# Single replacements in a nanobody against a RelE/ParE family toxin

The target is a bacterial RelE/ParE family toxin from a type II toxin-antitoxin system.

Target sequence: MYQVNFTSNAESDLSRLDPPVAQQVLRKLKWLAENIDAIKPEPLTGQWQGVFKLRVGDYRVLYTYDRTQNKIVVHFVRHRREVYKSK

Starting nanobody, numbered sequentially along the chain: EVQLVESGGRLVRTGGSLRLSCAASGDTSNIIAMGWFRQAPGKEREVVAEVAGFEDTTWHADFVKGRFTISRDNAKNTVYLQMNSLKPEDTAVYYCAAIDFTDDDNEYNHWGQGTQVTVSS

A model of the two together, with the target as the first chain:
Amino acid sequence: MYQVNFTSNAESDLSRLDPPVAQQVLRKLKWLAENIDAIKPEPLTGQWQGVFKLRVGDYRVLYTYDRTQNKIVVHFVRHRREVYKSK
Amino acid sequence: EVQLVESGGRLVRTGGSLRLSCAASGDTSNIIAMGWFRQAPGKEREVVAEVAGFEDTTWHADFVKGRFTISRDNAKNTVYLQMNSLKPEDTAVYYCAAIDFTDDDNEYNHWGQGTQVTVSS
Repeated sequence: MYQVNFTSNAESDLSRLDPPVAQQVLRKLKWLAENIDAIKPEPLTGQWQGVFKLRVGDYRVLYTYDRTQNKIVVHFVRHRREVYKSK
Repeated sequence: EVQLVESGGRLVRTGGSLRLSCAASGDTSNIIAMGWFRQAPGKEREVVAEVAGFEDTTWHADFVKGRFTISRDNAKNTVYLQMNSLKPEDTAVYYCAAIDFTDDDNEYNHWGQGTQVTVSS
């Protein structure tokens, strides 16, 4: 239903992921495109209420969307902060 | 870890101008928003202005609109607050803060130590 577009930053981020991780992210984005009208997207705080975060395992996807155009734009895909992971 | 260091706070007269700087260092690649907050003695901390880290979008609180301007220098990883037409009620410690979108929550979790601005009559 929704089209998923990627910024150049997001494309670069995806290209740096191990293939199984990239596939996991893409599957979750397909799910998001099919379900976004039925869920409550997770917004950032403050004046950034139109910017949303999708959690995919240890990764986070930053995105915006436009209901009138049925468009999701992915801006970044990054690993969650690892303050204590490798101990 | 992101580290934020504010500078530029000082004593100025009513009607004066001042520019605050916030230098970001460390792992800044996931910072998606930065903002200036202030806290006067005995008062709650309040947001003054915000800027997006991935677009040139800014926001200013109504009580500073037309007087303060937030800006960003991407080459220096620095955010500024230009303060004009200062009033005694602008007296506060000013804090720089940032949102890292890979943190577990969606809040401002990275803060500087603050810089004192004092506006005299």

All structures and outcomes here come from comparing computed models of the complex, and none is measured.

## Step 1: I99→R

Should I99→R be adopted in CDR3, the target is predicted to be held more weakly. The isoleucine only grazes the target's T45 and W48, yet with arginine the nanobody can no longer be placed with confidence. That leaves no new contacts to read, though a long, charged side chain may be hard to accommodate beside the tryptophan. The starting sequence remains the template, the design on which the next replacement is made.

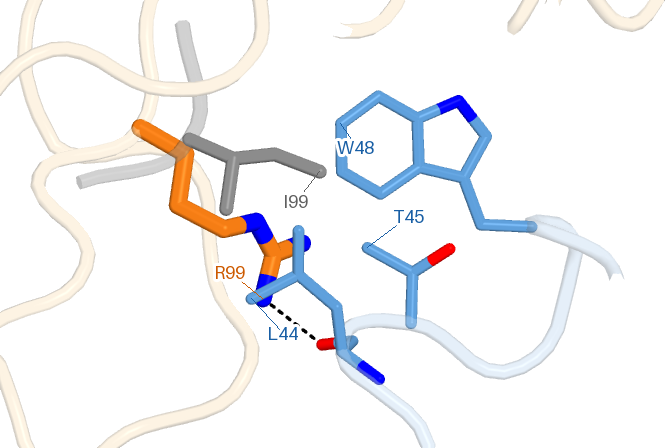
I99→R, with the old side chain in gray, the new one in orange, and target residues L44, T45 and W48 in blue. Throughout, dashed lines are the polar contacts of just the one model drawn; a bond that most other predictions lack is treated as absent in the text.

## Step 2: Y108→D

Were the binder to take on Y108→D, the expected result would be a loss of binding. This CDR3 tyrosine rests against the target's T45, while the aspartate variant has no reliable docking geometry. A short carboxylate presumably cannot stand in for the broad face of the ring. We keep Y108.

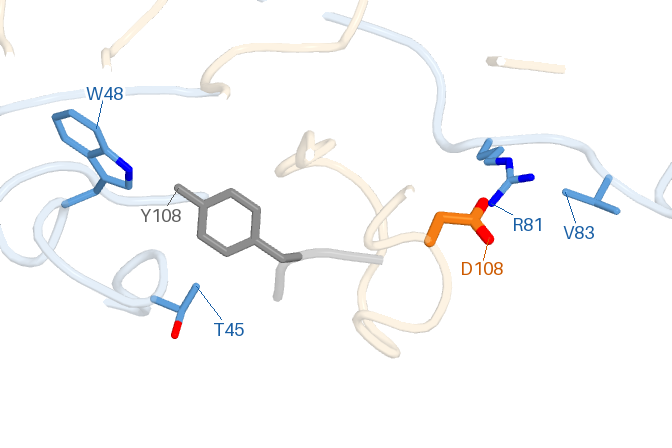
Y108→D, laid onto the template's pose, with target residues T45, W48, R81 and V83.

## Step 3: T57→R

T57→R, in CDR2, registers as a predicted gain in affinity. The threonine lies against the target's W48. Arginine preserves that contact and also reaches the backbone of target Q49 with a hydrogen bond. Its length probably lets it do both jobs, with an aliphatic stem for the ring and a guanidinium tip for the main chain. R57 joins the template.

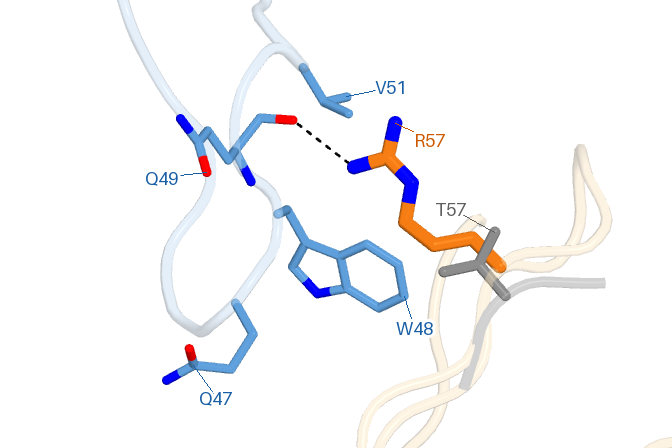
T57→R beside target residues Q47, W48, Q49 and V51.

## Step 4: A52→L

In the models, A52→L appears to improve binding. Both side chains at this CDR2 position touch the target's W48, but leucine offers more hydrocarbon and likely covers the indole more fully. The gain comes even though the binder's E50 gives up its contact with target Q47 and a hydrogen bond to W48. L52 is carried forward alongside R57.

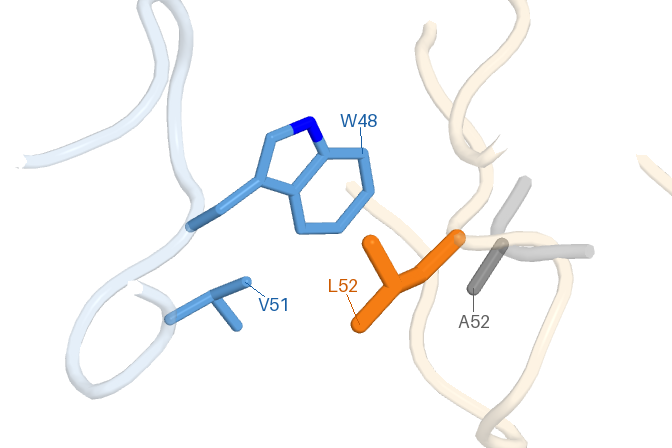
A52→L with target residues W48 and V51.

## Step 5: D100→W

The computed verdict on D100→W is that it strongly destabilizes binding. This CDR3 aspartate only brushes the target's R81, and tryptophan finds no lasting partner. Nearby, binder F101 gains a contact with target K53, but binder T102 comes away from H79 and R80, and binder N30 stops packing against R78. The aspartate may therefore help shape the loop that presents its neighbours. The template is unchanged.

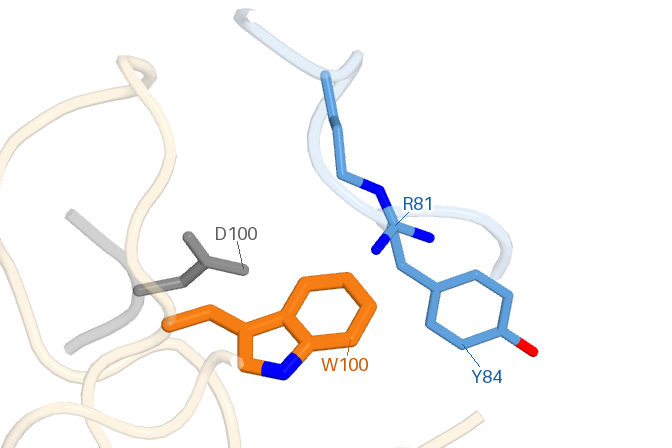
D100→W with target residues R81 and Y84.

## Step 6: D104→Y

The D104→Y variant is predicted to engage the target less strongly than the template does. Either residue at this CDR3 position hydrogen-bonds through its backbone to target R55, and the only contact lost is the packing of binder N30 against target R78. The contacts explain little, although removing a negative charge near a basic surface could be costly. D104 stays.

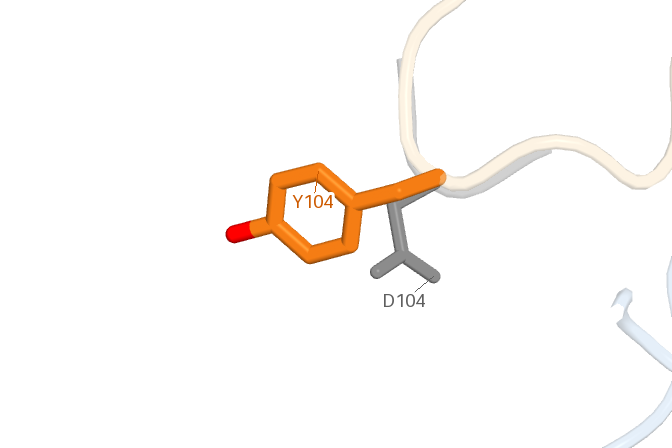
D104→Y, with no target residue close enough to be drawn.

## Step 7: F101→D

With F101→D in CDR3, we expect the target to be held far more weakly. The phenylalanine sits among the target's R60, L62, F76 and R78, while its backbone hydrogen-bonds to K53. With aspartate, the modelled complex becomes too uncertain to interpret. The two arginines might seem to invite an acid, but together with L62 and F76 their stems probably form a greasy seat better suited to a ring. We retain F101.

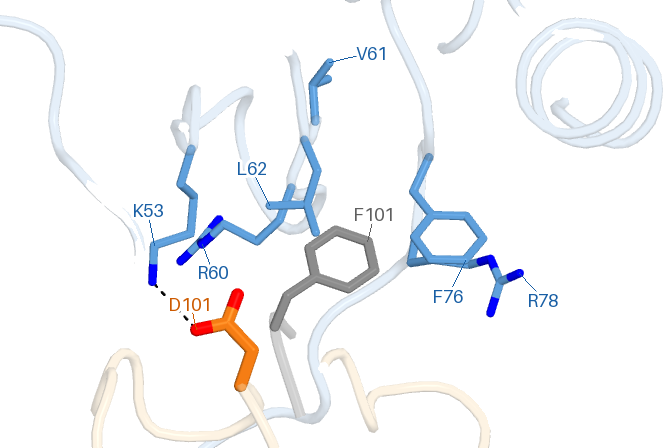
F101→D among target residues K53, R60, V61, L62, F76 and R78.

## Step 8: I32→L

Taking on I32→L in CDR1 would bring a large predicted loss of binding. Isoleucine touches the target's L44, L62 and F76, whereas leucine misses F76. In CDR3, N106 loses its backbone hydrogen bond with target T45 and Y108 parts from the same threonine, although D104 gains a salt bridge to target R60. Since the two residues are isomers, shape is the likely cause: moving the branch one carbon outward may disturb how CDR3 settles. The leucine is not kept.

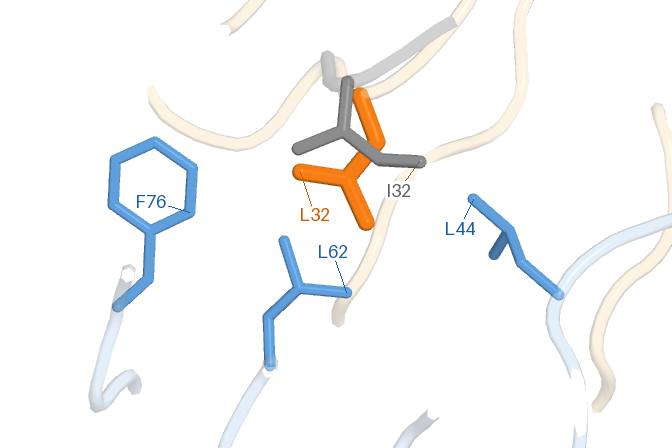
I32→L with target residues L44, L62 and F76.

## Step 9: I32→V

I32→V registers as a computed gain in affinity. Valine holds on to the target's L62 and F76 and lets go of L44. No new contact accounts for the improvement, but valine shares isoleucine's β-branch and is a carbon smaller, so it may fit this hydrophobic patch with less crowding. V32 enters the template with L52 and R57.

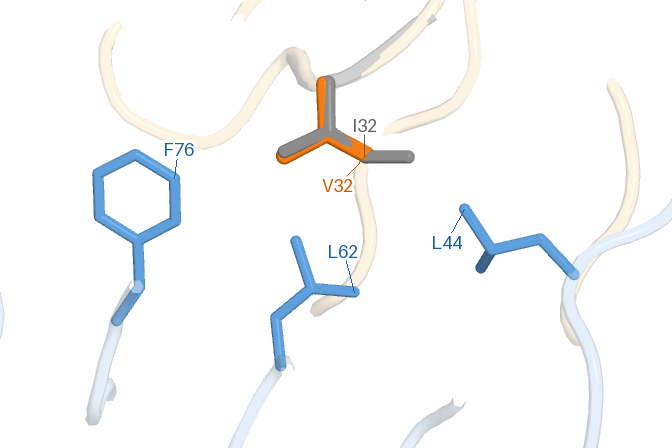
I32→V with target residues L44, L62 and F76.

## Step 10: N106→D

N106→D appears to impair binding in the modelled complex. This CDR3 asparagine lies along the target's E42, P43 and L44, hydrogen-bonding to E42, K53 and the backbones of P43 and T45. Aspartate makes a salt bridge with K53 and a backbone hydrogen bond to T45, but puts its charge next to that of E42.

Elsewhere the changes are mixed: binder D104 gains a salt bridge to target R60, for example, while binder A33 and F54 lose some packing. A neutral amide seems the better match for a site flanked by both an acid and a base, and N106 stays.

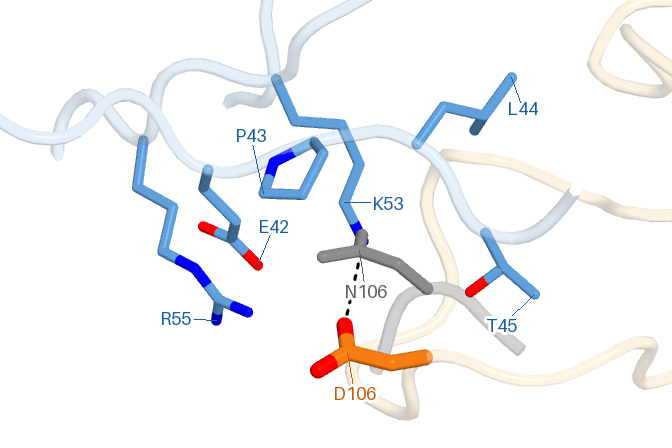
N106→D with target residues E42, P43, L44, T45, K53 and R55.

## Step 11: T102→D

For T102→D, the prediction is a severe destabilization of binding. This CDR3 threonine nestles along the target from R78 through R81 and pairs backbone to backbone with R81. Aspartate keeps only a glancing contact with R81. Binder F101 also loses its hydrogen bond to target K53, and new contacts from binder V47 and E50 to target Q47 do not compensate. Close fit evidently counts for more here than complementary charge. The template keeps T102.

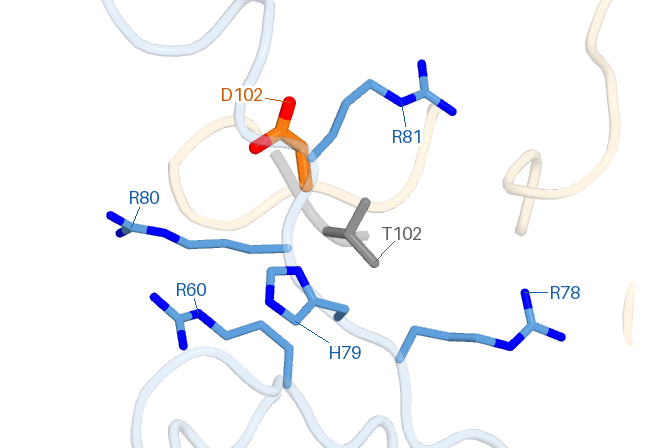
T102→D with target residues R60, R78, H79, R80 and R81.

## Step 12: E50→V

The E50→V variant is computed to engage the target less strongly than the template. Glutamate and valine both touch target W48 from this CDR2 position, so the local contact does not explain the result. Among the changes farther off, binder E55 gains a hydrogen bond to target H75, while binder F54 loses V51 and T64 and binder T102 no longer leans on R81. This may reflect a shift in how the nanobody sits. E50 is retained.

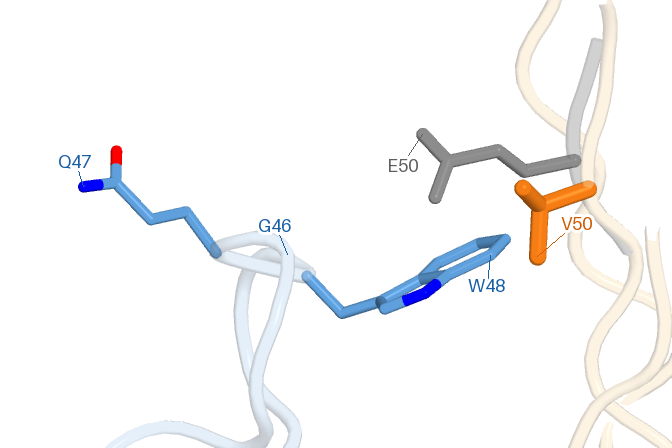
E50→V with target residues G46, Q47 and W48.

## Step 13: F101→M

Should F101→M be adopted, the predicted hold on the target weakens. Methionine reaches the same target residues as phenylalanine, R60, L62, F76 and R78, and keeps the backbone bond to K53, though binder N30 and F54 shed some packing. Read alongside the larger penalty for aspartate, this suggests that hydrophobicity does part of the job and a flat, rigid ring does the rest. F101 remains.

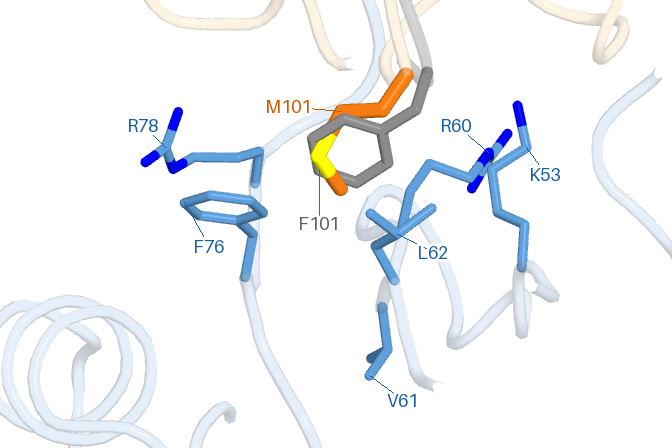
F101→M among target residues K53, R60, V61, L62, F76 and R78.

## Step 14: F54→P

Were the binder to take on F54→P, we would expect a large loss of binding. This CDR2 ring spans the target's V51, L62, T64, H75 and F76, all on strands, and proline reaches only H75 and F76. Binder L52 picks up V51, but N106, E107 and Y108 in CDR3 lose contacts with target P43 or T45. Proline both covers less surface and restricts the backbone, and either effect could contribute. We keep F54.

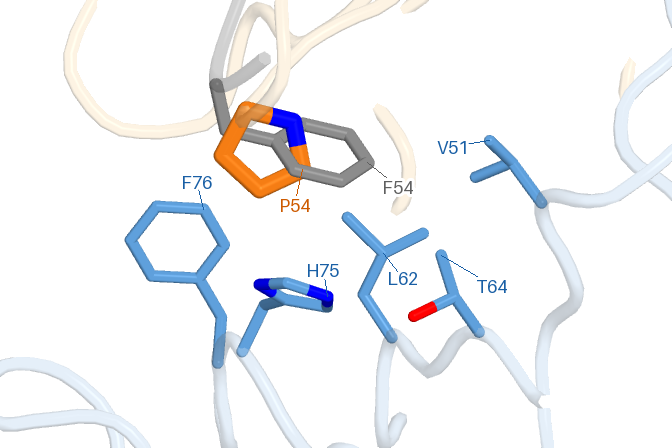
F54→P with target residues V51, L62, T64, H75 and F76.

## Step 15: D104→Y

D104→Y, now made on the template carrying V32, registers as a predicted loss of affinity. The backbone hydrogen bond to target R55 again survives. Binder V32 and I99 gain contact with target L44, while binder F54 slips off T64 and binder N106 loses its packing against P43. These shifts differ from those in step 6 while the outcome is the same, which points tentatively to the lost charge or to loop conformation. The template is unchanged.

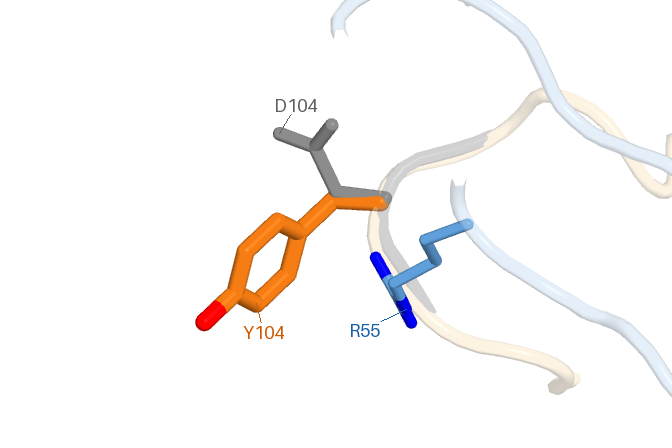
D104→Y with target residue R55.

## Step 16: V32→Y

In the models, V32→Y appears to impair binding severely. Valine touches the target's L62 and F76, but tyrosine, for all its size, touches only L62. The neighbouring binder residue A33 comes off target W48, and binder D105 loses its backbone hydrogen bond to target K53. The ring probably wedges the surfaces apart, consistent with a site that prefers a compact, β-branched residue. V32 stays.

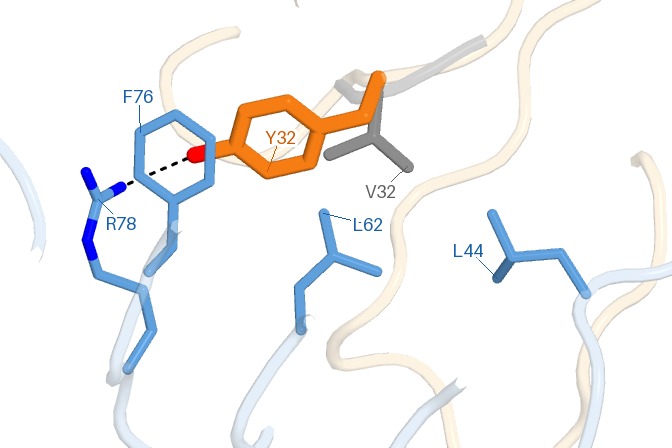
V32→Y with target residues L44, L62, F76 and R78.

## The final design and what the target wants

The best design of the series carries I32→V, A52→L and T57→R. It is predicted to bind far better than the starting nanobody, and its interface is modelled with confidence.

Final sequence: EVQLVESGGRLVRTGGSLRLSCAASGDTSNIVAMGWFRQAPGKEREVVAEVLGFEDRTWHADFVKGRFTISRDNAKNTVYLQMNSLKPEDTAVYYCAAIDFTDDDNEYNHWGQGTQVTVSS

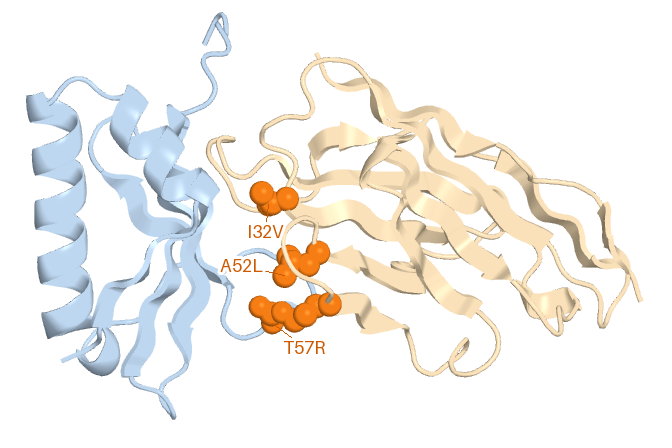
The whole final complex, with the target in pale blue, the binder in pale orange, and the side chains that differ from the start as orange spheres.

The predictions favor well-fitted hydrophobic cover for the target's strands around L62 and F76. On the binder, that means phenylalanine at 54 and 101 and a small β-branched residue at 32, with valine ahead of isoleucine. Around target W48 they favor somewhat larger CDR2 side chains: leucine at 52 for packing, and arginine at 57 to reach the backbone of target Q49. Glutamate does better than valine at 50.

In CDR3, they favor threonine at 102 against target R78 through R81, a neutral amide at 106 between target E42 and K53, and isoleucine at 99 and tyrosine at 108 beside target T45. The binder's aspartates at 100 and 104 are worth keeping, although their side chains make little direct contact.

The changes to avoid, by these predictions, are leucine or tyrosine at 32, proline at 54, arginine at 99, methionine at 101, and bulky aromatics at 100 or 104. Although the target surface is rich in arginine, new aspartates at 101, 102, 106 and 108 all lower predicted binding, so the models favor preserving close packing and hydrogen bonds over adding negative charge.